Designing a minibinder against a Pseudomonas cytoplasmic protein

A lone tyrosine stands out in the binding site of our target, a cytoplasmic protein from Pseudomonas. Around it lies a mostly helical surface that mixes hydrophobic, polar and charged side chains. Every structure and outcome here comes from computer prediction rather than laboratory measurement.

The target sequence, which may be one domain of the protein: MNEQDRKHGLLLERYAAEQDAINQLLRQIYECHGTADSEALRDMLTLCIAEIQDRQTTVQSAFRFLLDLQDKPVIK

The starting binder, 69 residues long: MSEFEEILEKAESEDALDVAEELLSLQKREIARILYRLSQFASKNKIPKFEEFLSQPEIQKLMEEGIKQ

Predicted starting complex, target first:
């Protein structure tokens, strides 16, 4: 019982820290996109931004879904 | 199917918190793969500002942790 509460808290801290790191990464890549000298580099950066955002959106939705399962009583 | 869908299916039979931890690990691996591909492109094209960006400890940590999984 207390172990699950600790695991839940640590997981939330990990999630928040990792989302912040990804958001910082996205800002930095977007900055590089704005100063890129070649179309090929801009295209590559655009693709990377889109892929990272897609993964992040998927994970955010899935993570909340899983935590909602944890917070709800078991339904038989 | 996608690895994300496979992980979510585990929630039917496994503890939701354990599945969520796997989900975060998968996110790290995917981000690292994307960064590695970008790093190879930047190195080939000799882009100093992007190499400086990749040298940051937090970025290196993301790449290393994702690759090791």
């Amino acid at each position: 019982m207390n172990e699950q509460d600790r695991k839940h808290g640590l997981l939330l801290e990990r999630y928040a820290a990792e989302q912040d790191a990804i958001n910082q990464l996205l800002r930095q890549i977007y900055e590089c996109h704005g100063t890129a000298d070649s179309e090929a580099l801009r295209d590559m950066l655009t693709l990377c931004i889109a892929e990272i955002q897609d993964r992040q959106t998927t994970v955010q939705s899935a993570f909340r879904f899983l935590l909602d399962l944890q917070d709800k009583p078991v339904i038989k | 199917m996608s690895e994300f869908e496979e992980i979510l299916e585990k929630a039917e039979s496994e503890d939701a918190l354990d599945v969520a931890e796997e989900l975060l690990s998968l996110q790290k691996r995917e981000i690292a793969r994307i960064l590695y591909r970008l790093s190879q492109f930047a190195s080939k094209n000799k882009i100093p500002k992007f190499e400086e960006f990749l040298s940051q400890p937090e970025i290196q940590k993301l790449m290393e942790e994702g690759i090791k999984q």

Mutations are always in the binder. Each variant is made from, and compared with, the best design so far, called the baseline.

1. Problem: F4 in helix 1 rests against target R55, T58 and V59, while E21 in helix 2 forms a salt bridge with target R14. What do F4L and E21V do? Solution: The modelled interaction hardly changes, and the baseline stays. Both smaller side chains only graze the target, suggesting that neither the ring nor the salt bridge is essential.

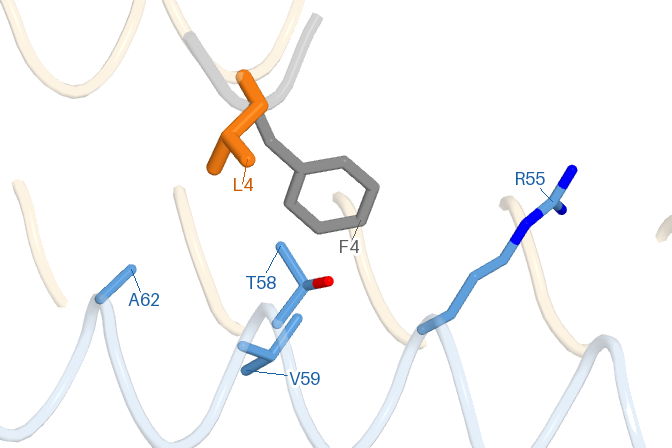
F4L beside target R55, T58, V59 and A62, with the old side chain gray, the new one orange and target residues blue. In every panel, a dashed line is a polar contact in that particular model; the description keeps to bonds found in a majority of the models.

2. Problem: Loop residue D15 hydrogen-bonds to target Q4 and pairs with target K7, and L24 in helix 2 nestles against target R14, Y15 and F63. How do D15Y and L24R fare? Solution: They are predicted to destabilize the complex greatly and are dropped. The binder cannot be placed reliably, so its new contacts are unknown. Plausibly, arginine suits neither a hydrophobic patch nor a neighbouring positive charge, while tyrosine gives up a salt bridge.

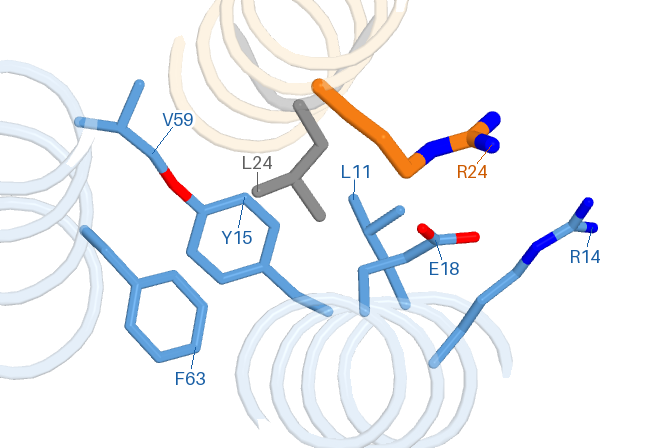
L24R among target L11, R14, Y15, E18 and F63.

3. Problem: L17 in helix 2 touches target K7, H8, L11 and Q70, and F53 in helix 3 touches target Q28 and I29. What follows from L17D and F53M? Solution: The modelled interaction gets stronger, and both mutations enter the baseline. D17 hydrogen-bonds to target H8 and M53 meets target Q28 and C32, although binder D15 loses its bonds to target Q4 and K7. Aspartate may suit these largely polar surroundings, and flexible methionine may fit more easily than a ring, but the credit cannot be divided.

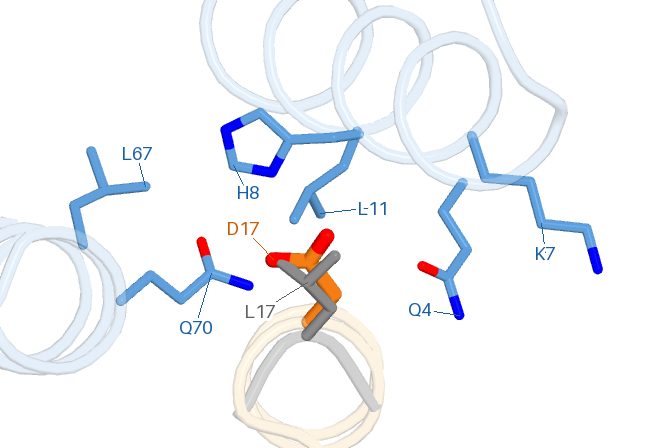
L17D near target K7, H8, L11 and Q70.

4. Problem: A16, at the start of helix 2, contacts target L66 and Q70, whereas E58 in helix 4 has no lasting partner on the target. What happens with A16P and E58N? Solution: The pair is predicted to stabilize the complex and is carried forward. P16 keeps alanine's contacts, and N58 hydrogen-bonds to target Q28, which binder I59 now touches too. Proline may steady the helix's first turn, and the new bond may help seat helix 4.

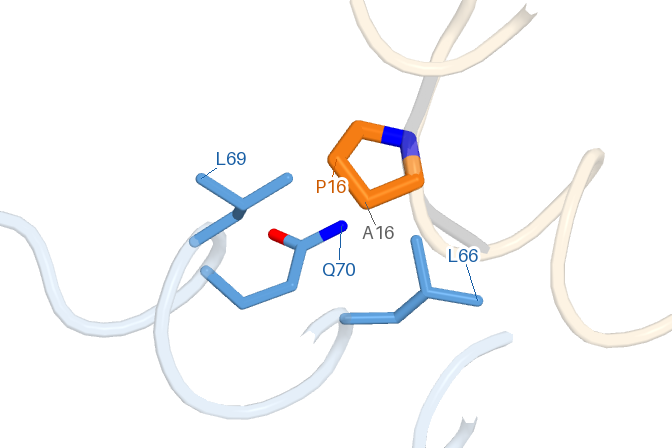
A16P beside target L66, L69 and Q70.

5. Problem: L23 in helix 2 lightly brushes target V59, A62 and L66, and loop residue I47 leans on target L41. What comes of L23Y and I47L? Solution: The modelled interaction gets much weaker, so the baseline stands. L47 still meets target L41 and Y23 presses on target A62, but binder L8, D15 and P16 lose contacts. The bulky tyrosine may be wedging that end of the interface open.

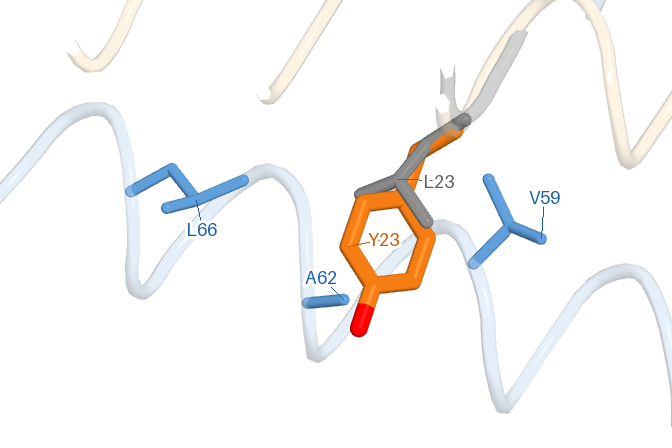
L23Y facing target V59, A62 and L66.

6. Problem: L24 sits against target R14, Y15 and F63, and L62 in helix 4 against target L25. How does the complex respond to L24T and L62F? Solution: A large destabilization is predicted, and neither mutation is kept. T24 contacts target E18 in place of leucine's partners, and F62 shifts to target A21 and I22. Threonine is probably too small and polar for the aromatic patch, though the ring at 62 may share the blame.

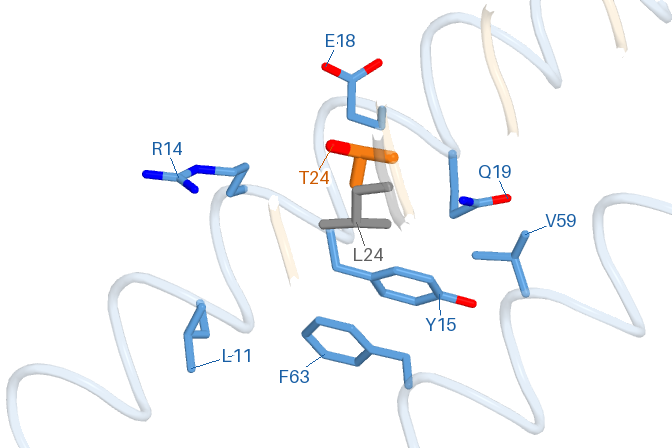
L24T among target R14, Y15, E18 and F63.

7. Problem: L38 in helix 2 lies on target M44, L45 and C48, and L62 touches target L25. What do L38W and L62I bring? Solution: The modelled interaction gets stronger, making this variant the baseline. W38 covers target M44, L47 and C48 and hydrogen-bonds to target E51, while I62 stays on target L25. Tryptophan offers both a broad hydrophobic face and a hydrogen-bond donor, a plausible source of the gain, although I62 may contribute.

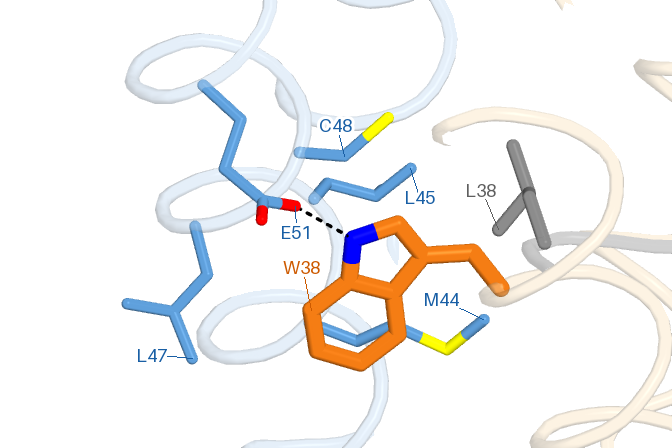
L38W with target M44, L45, L47, C48 and E51.

8. Problem: E21 touches target L11 and pairs with target R14, and W38 engages target M44, L47, C48 and E51. What is the effect of E21V and W38L? Solution: They are predicted to destabilize the complex and are set aside. V21 makes only faint contact, and L38 returns to target M44, L45 and C48 without the bond to target E51. Since E21V is tolerated in variant 1, losing tryptophan is the likelier cause.

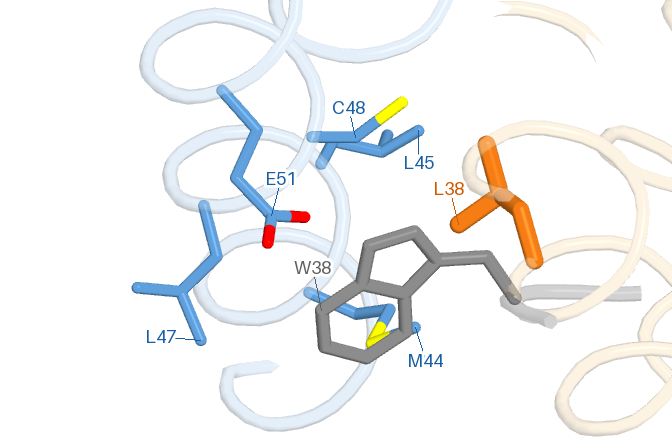
W38L beside target M44, L45, L47, C48 and E51.

9. Problem: Loop residue Q56 hydrogen-bonds to target Q28, as W38 does to target E51. Where do W38L and Q56A lead? Solution: The modelled interaction gets weaker, leaving the baseline in place. A56 scarcely reaches target Q28, and L38 again settles on target M44, L45 and C48. Neither new side chain can form a hydrogen bond, so either loss could matter.

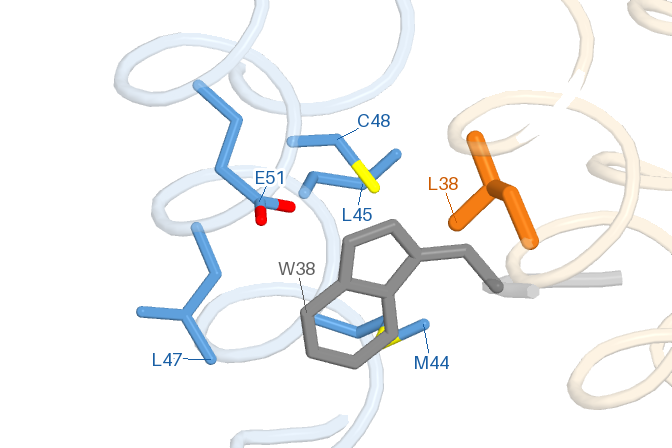
W38L and the target stretch from M44 to E51.

10. Problem: F50 in helix 3 contacts target M44, L45 and C48, overlapping the patch under W38. What if W38L comes with F50V? Solution: Predicted stability is about level, and the baseline is retained. L38 touches target L45 and C48, while V50 only skims target L41 and L45. The contacts do not explain why removing both aromatic side chains costs so little.

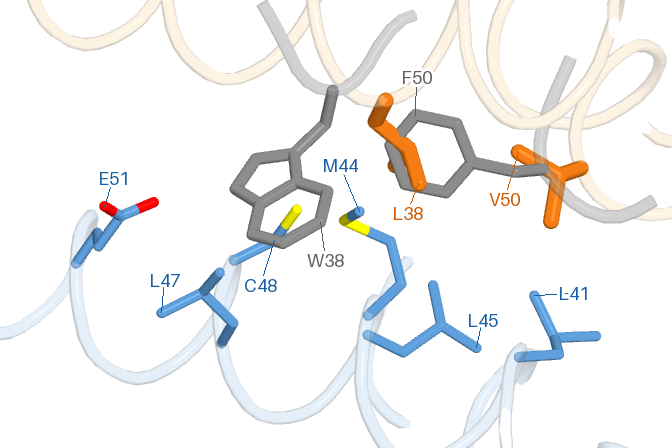
W38L and F50V with target L41, M44, L45, C48 and E51.

11. Problem: L23 now fits against target V59, A62 and F63, and W38 against target M44, L47 and C48. How do L23V and W38L turn out? Solution: This variant is predicted to destabilize the complex and is discarded. V23 retains only target V59, and L38 lacks the bond to target E51. Valine may be too short to span its patch, but its effect cannot be separated from that of W38L.

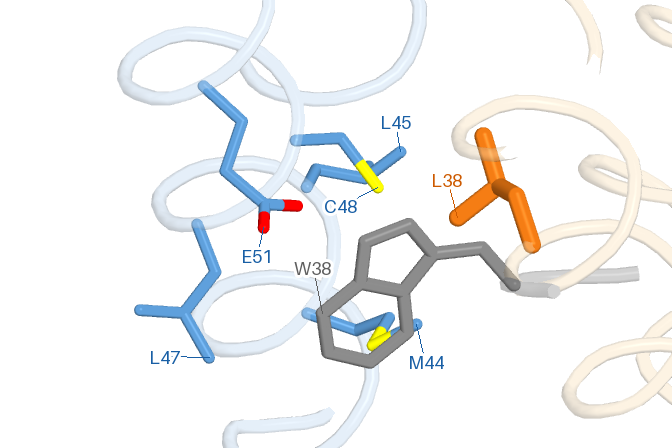
W38L facing target M44, L47, C48 and E51.

12. Problem: E21 has its salt bridge with target R14, while L26 in helix 2 makes no consistent contact with the target. What results from E21V and L26W? Solution: The modelled interaction is much the same, so neither is adopted. W26 reaches target R55 and V59, but the salt bridge goes, as do hydrogen bonds from binder S25 and Q27. Gains and losses may cancel, or all may be small.

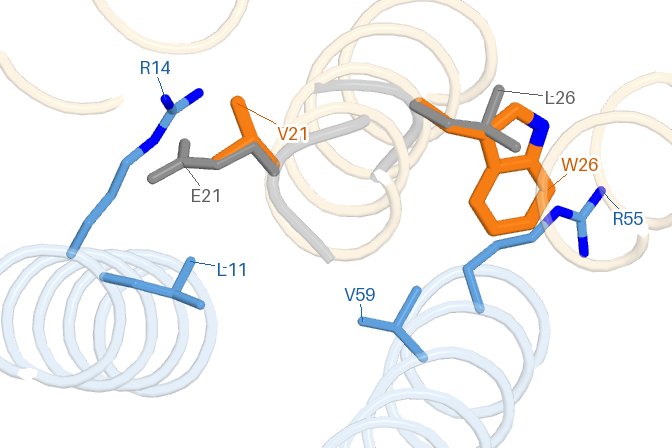
E21V and L26W with target L11, R14, R55 and V59.

13. Problem: K28 in helix 2 lies along target E18, and M53 sits among target I29, C32 and L45. What do K28H and M53T do? Solution: The modelled interaction becomes far weaker, and the baseline holds. H28 finds no regular partner, T53 keeps only target C32, and binder K49 loses its hydrogen bonds to target T35. Short, polar threonine probably leaves a hydrophobic hollow underfilled, though K28H may also hurt.

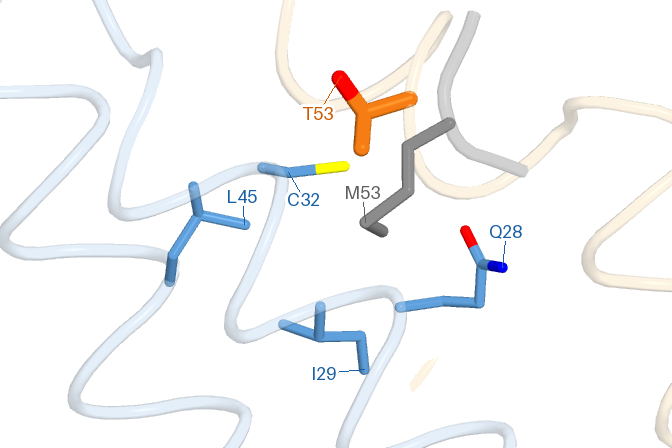
M53T near target Q28, I29, C32 and L45.

14. Problem: K28 contacts target E18, and I47 contacts target L41. What changes with K28S and I47T? Solution: Predicted stability barely moves, and the baseline remains. S28 hydrogen-bonds to target E18, and T47 still touches target L41. Each smaller residue keeps its partner, which may explain the tolerance. Lysine thus looks dispensable at 28, adding to the suspicion that M53T hurts variant 13.

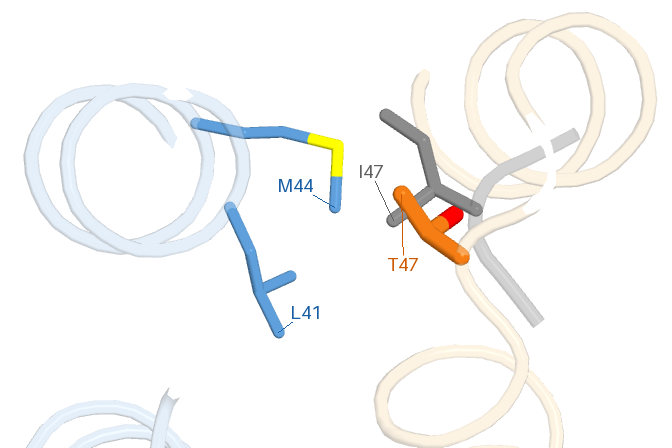
I47T beside target L41 and M44.

15. Problem: P16 rests on target L66, L69 and Q70, and D17 hydrogen-bonds to target H8. How do P16D and D17Q perform? Solution: They are predicted to destabilize the complex and go no further. D16 merely grazes target L66, while Q17 trades the bond to target H8 for one to the backbone of target Q4. A charge probably suits the leucines less well than proline's ring does, and glutamine's extra length may also matter.

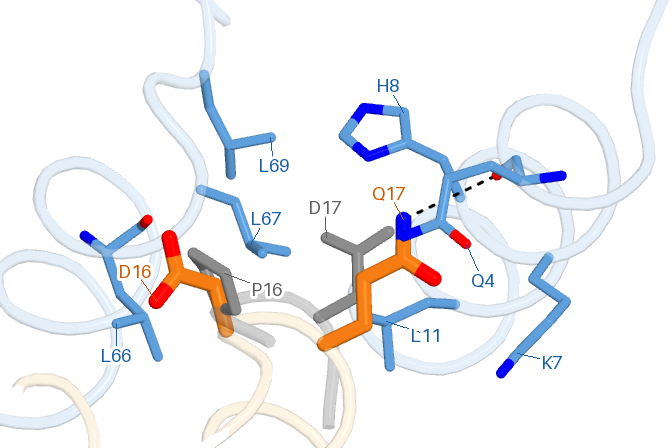
P16D and D17Q with target Q4, H8, L11, L66 and L69.

16. Problem: M53 touches target I29, C32 and L45, and I62 touches target L25. What is the outcome of M53F and I62M? Solution: A much weaker modelled interaction rules this variant out. F53 reaches target Q28, I29 and C32 but misses target L45, while M62 contacts target A21 and L25. Binder P16 and K49 also lose contacts. Both replacements are hydrophobic, so shape is the likely issue, at either position or both.

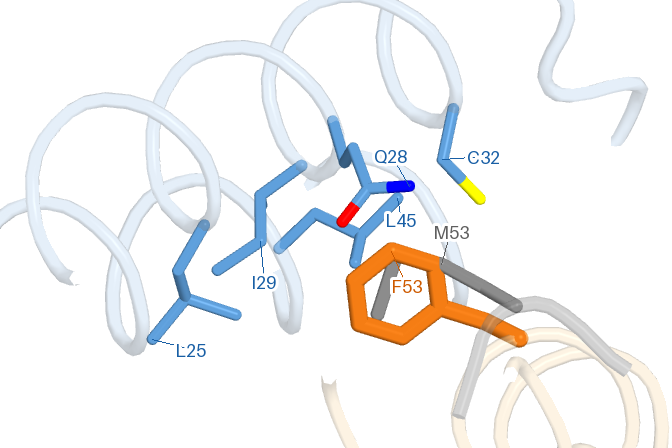
M53F among target L25, Q28, I29, C32 and L45.

17. Problem: E21 pairs with target R14, and F50 covers target M44, L45 and C48. What happens when E21V joins F50V? Solution: No clear change in stability is predicted, and the baseline continues. V21 hardly meets the target, and V50 keeps only target M44. Together with the earlier variants, this suggests that neither the salt bridge at 21 nor the ring at 50 carries much weight.

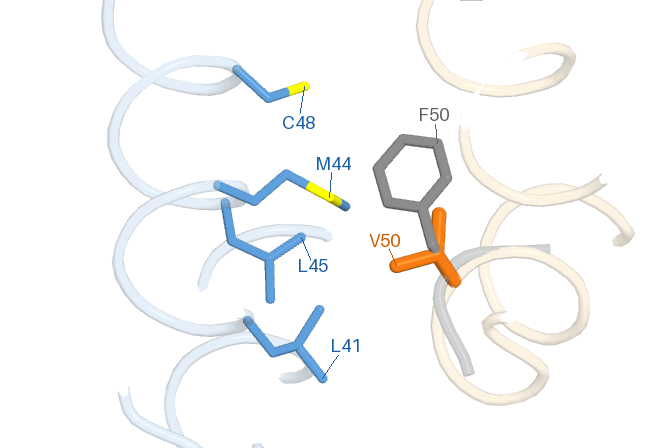
F50V near target L41, M44, L45 and C48.

18. Problem: In helix 2, Q27 hydrogen-bonds to target Q19 and touches target I22 and V59, while E30 forms a salt bridge with target R55. What follows from Q27M and E30W? Solution: The modelled interaction holds about steady, and neither is carried forward. M27 stays on target I22 and V59, and W30 spreads over target R55, T58 and V59. Added hydrophobic contact may make up for the lost polar bonds.

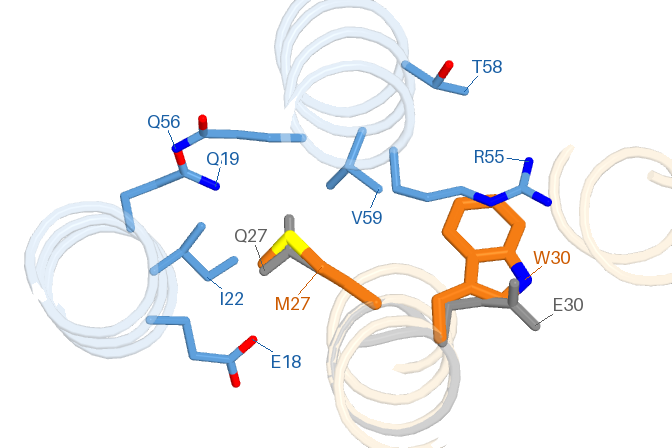
Q27M and E30W with target Q19, I22, R55, T58 and V59.

19. Problem: D15 pairs with target K7, and L23 contacts target V59, A62 and F63. How do D15N and L23M fare? Solution: The complex is predicted to be about as stable as before, and the baseline is unchanged. N15 gives up the salt bridge and only brushes target Q4 and Q70, while M23 keeps target V59 and A62. Methionine seems close enough to leucine in size and character, and the charge at 15 appears optional.

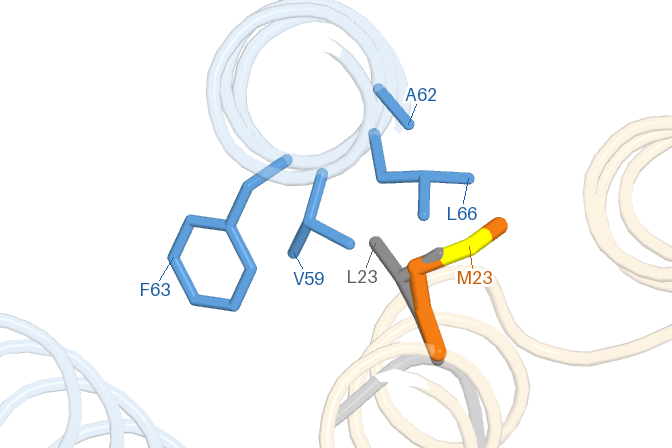
L23M facing target V59, A62, F63 and L66.

The best design overall is variant 7, which carries A16P, L17D, L38W, F53M, E58N and L62I. Its modelled interaction is far stronger than that of the starting binder, and its interface is predicted with confidence.

Its sequence: MSEFEEILEKAESEDPDDVAEELLSLQKREIARILYRWSQFASKNKIPKFEEMLSQPNIQKIMEEGIKQ

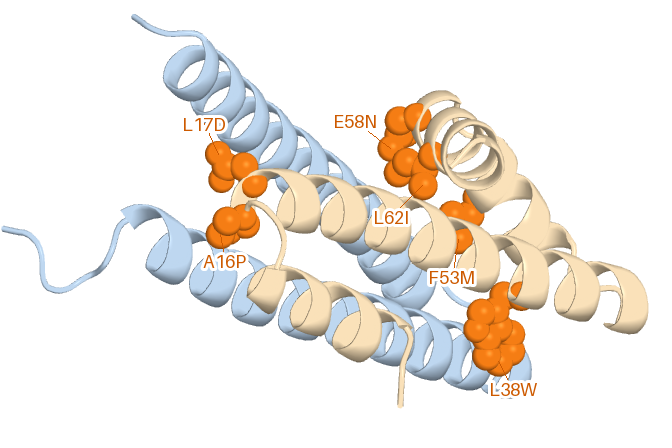
The whole final complex, with the target pale blue, the binder pale orange and side chains that differ from the start as orange spheres.

What does this target want from a binder? The predictions favor a long helix 2 with well-fitted hydrophobic side chains, supported by helices 3 and 4. On helix 2, that means leucine at 24 against target Y15 and F63, a medium-sized leucine or methionine at 23 against target V59 and A62, and tryptophan at 38 reaching from target M44 to E51. Returning 38 to leucine weakens the modelled interaction except alongside F50V. On the supporting helices, methionine at 53 fits target I29, C32 and L45, and isoleucine or leucine at 62 covers target L25.

The predictions also favor proline at 16 against target L66 and L69, and short polar side chains with hydrogen-bond partners: aspartate at 17 for target H8 and asparagine at 58 for target Q28. Binder positions 4, 21, 26, 27, 30 and 50 look more forgiving, and several salt bridges can go at little predicted cost.

They disfavor a charged or small polar residue at 24, tyrosine at 23, threonine or phenylalanine at 53, and phenylalanine or methionine at 62. Because the mutations come in pairs, each preference is an inference, but together they suggest that hydrophobic side chains of suitable size and shape matter more here than charge pairing.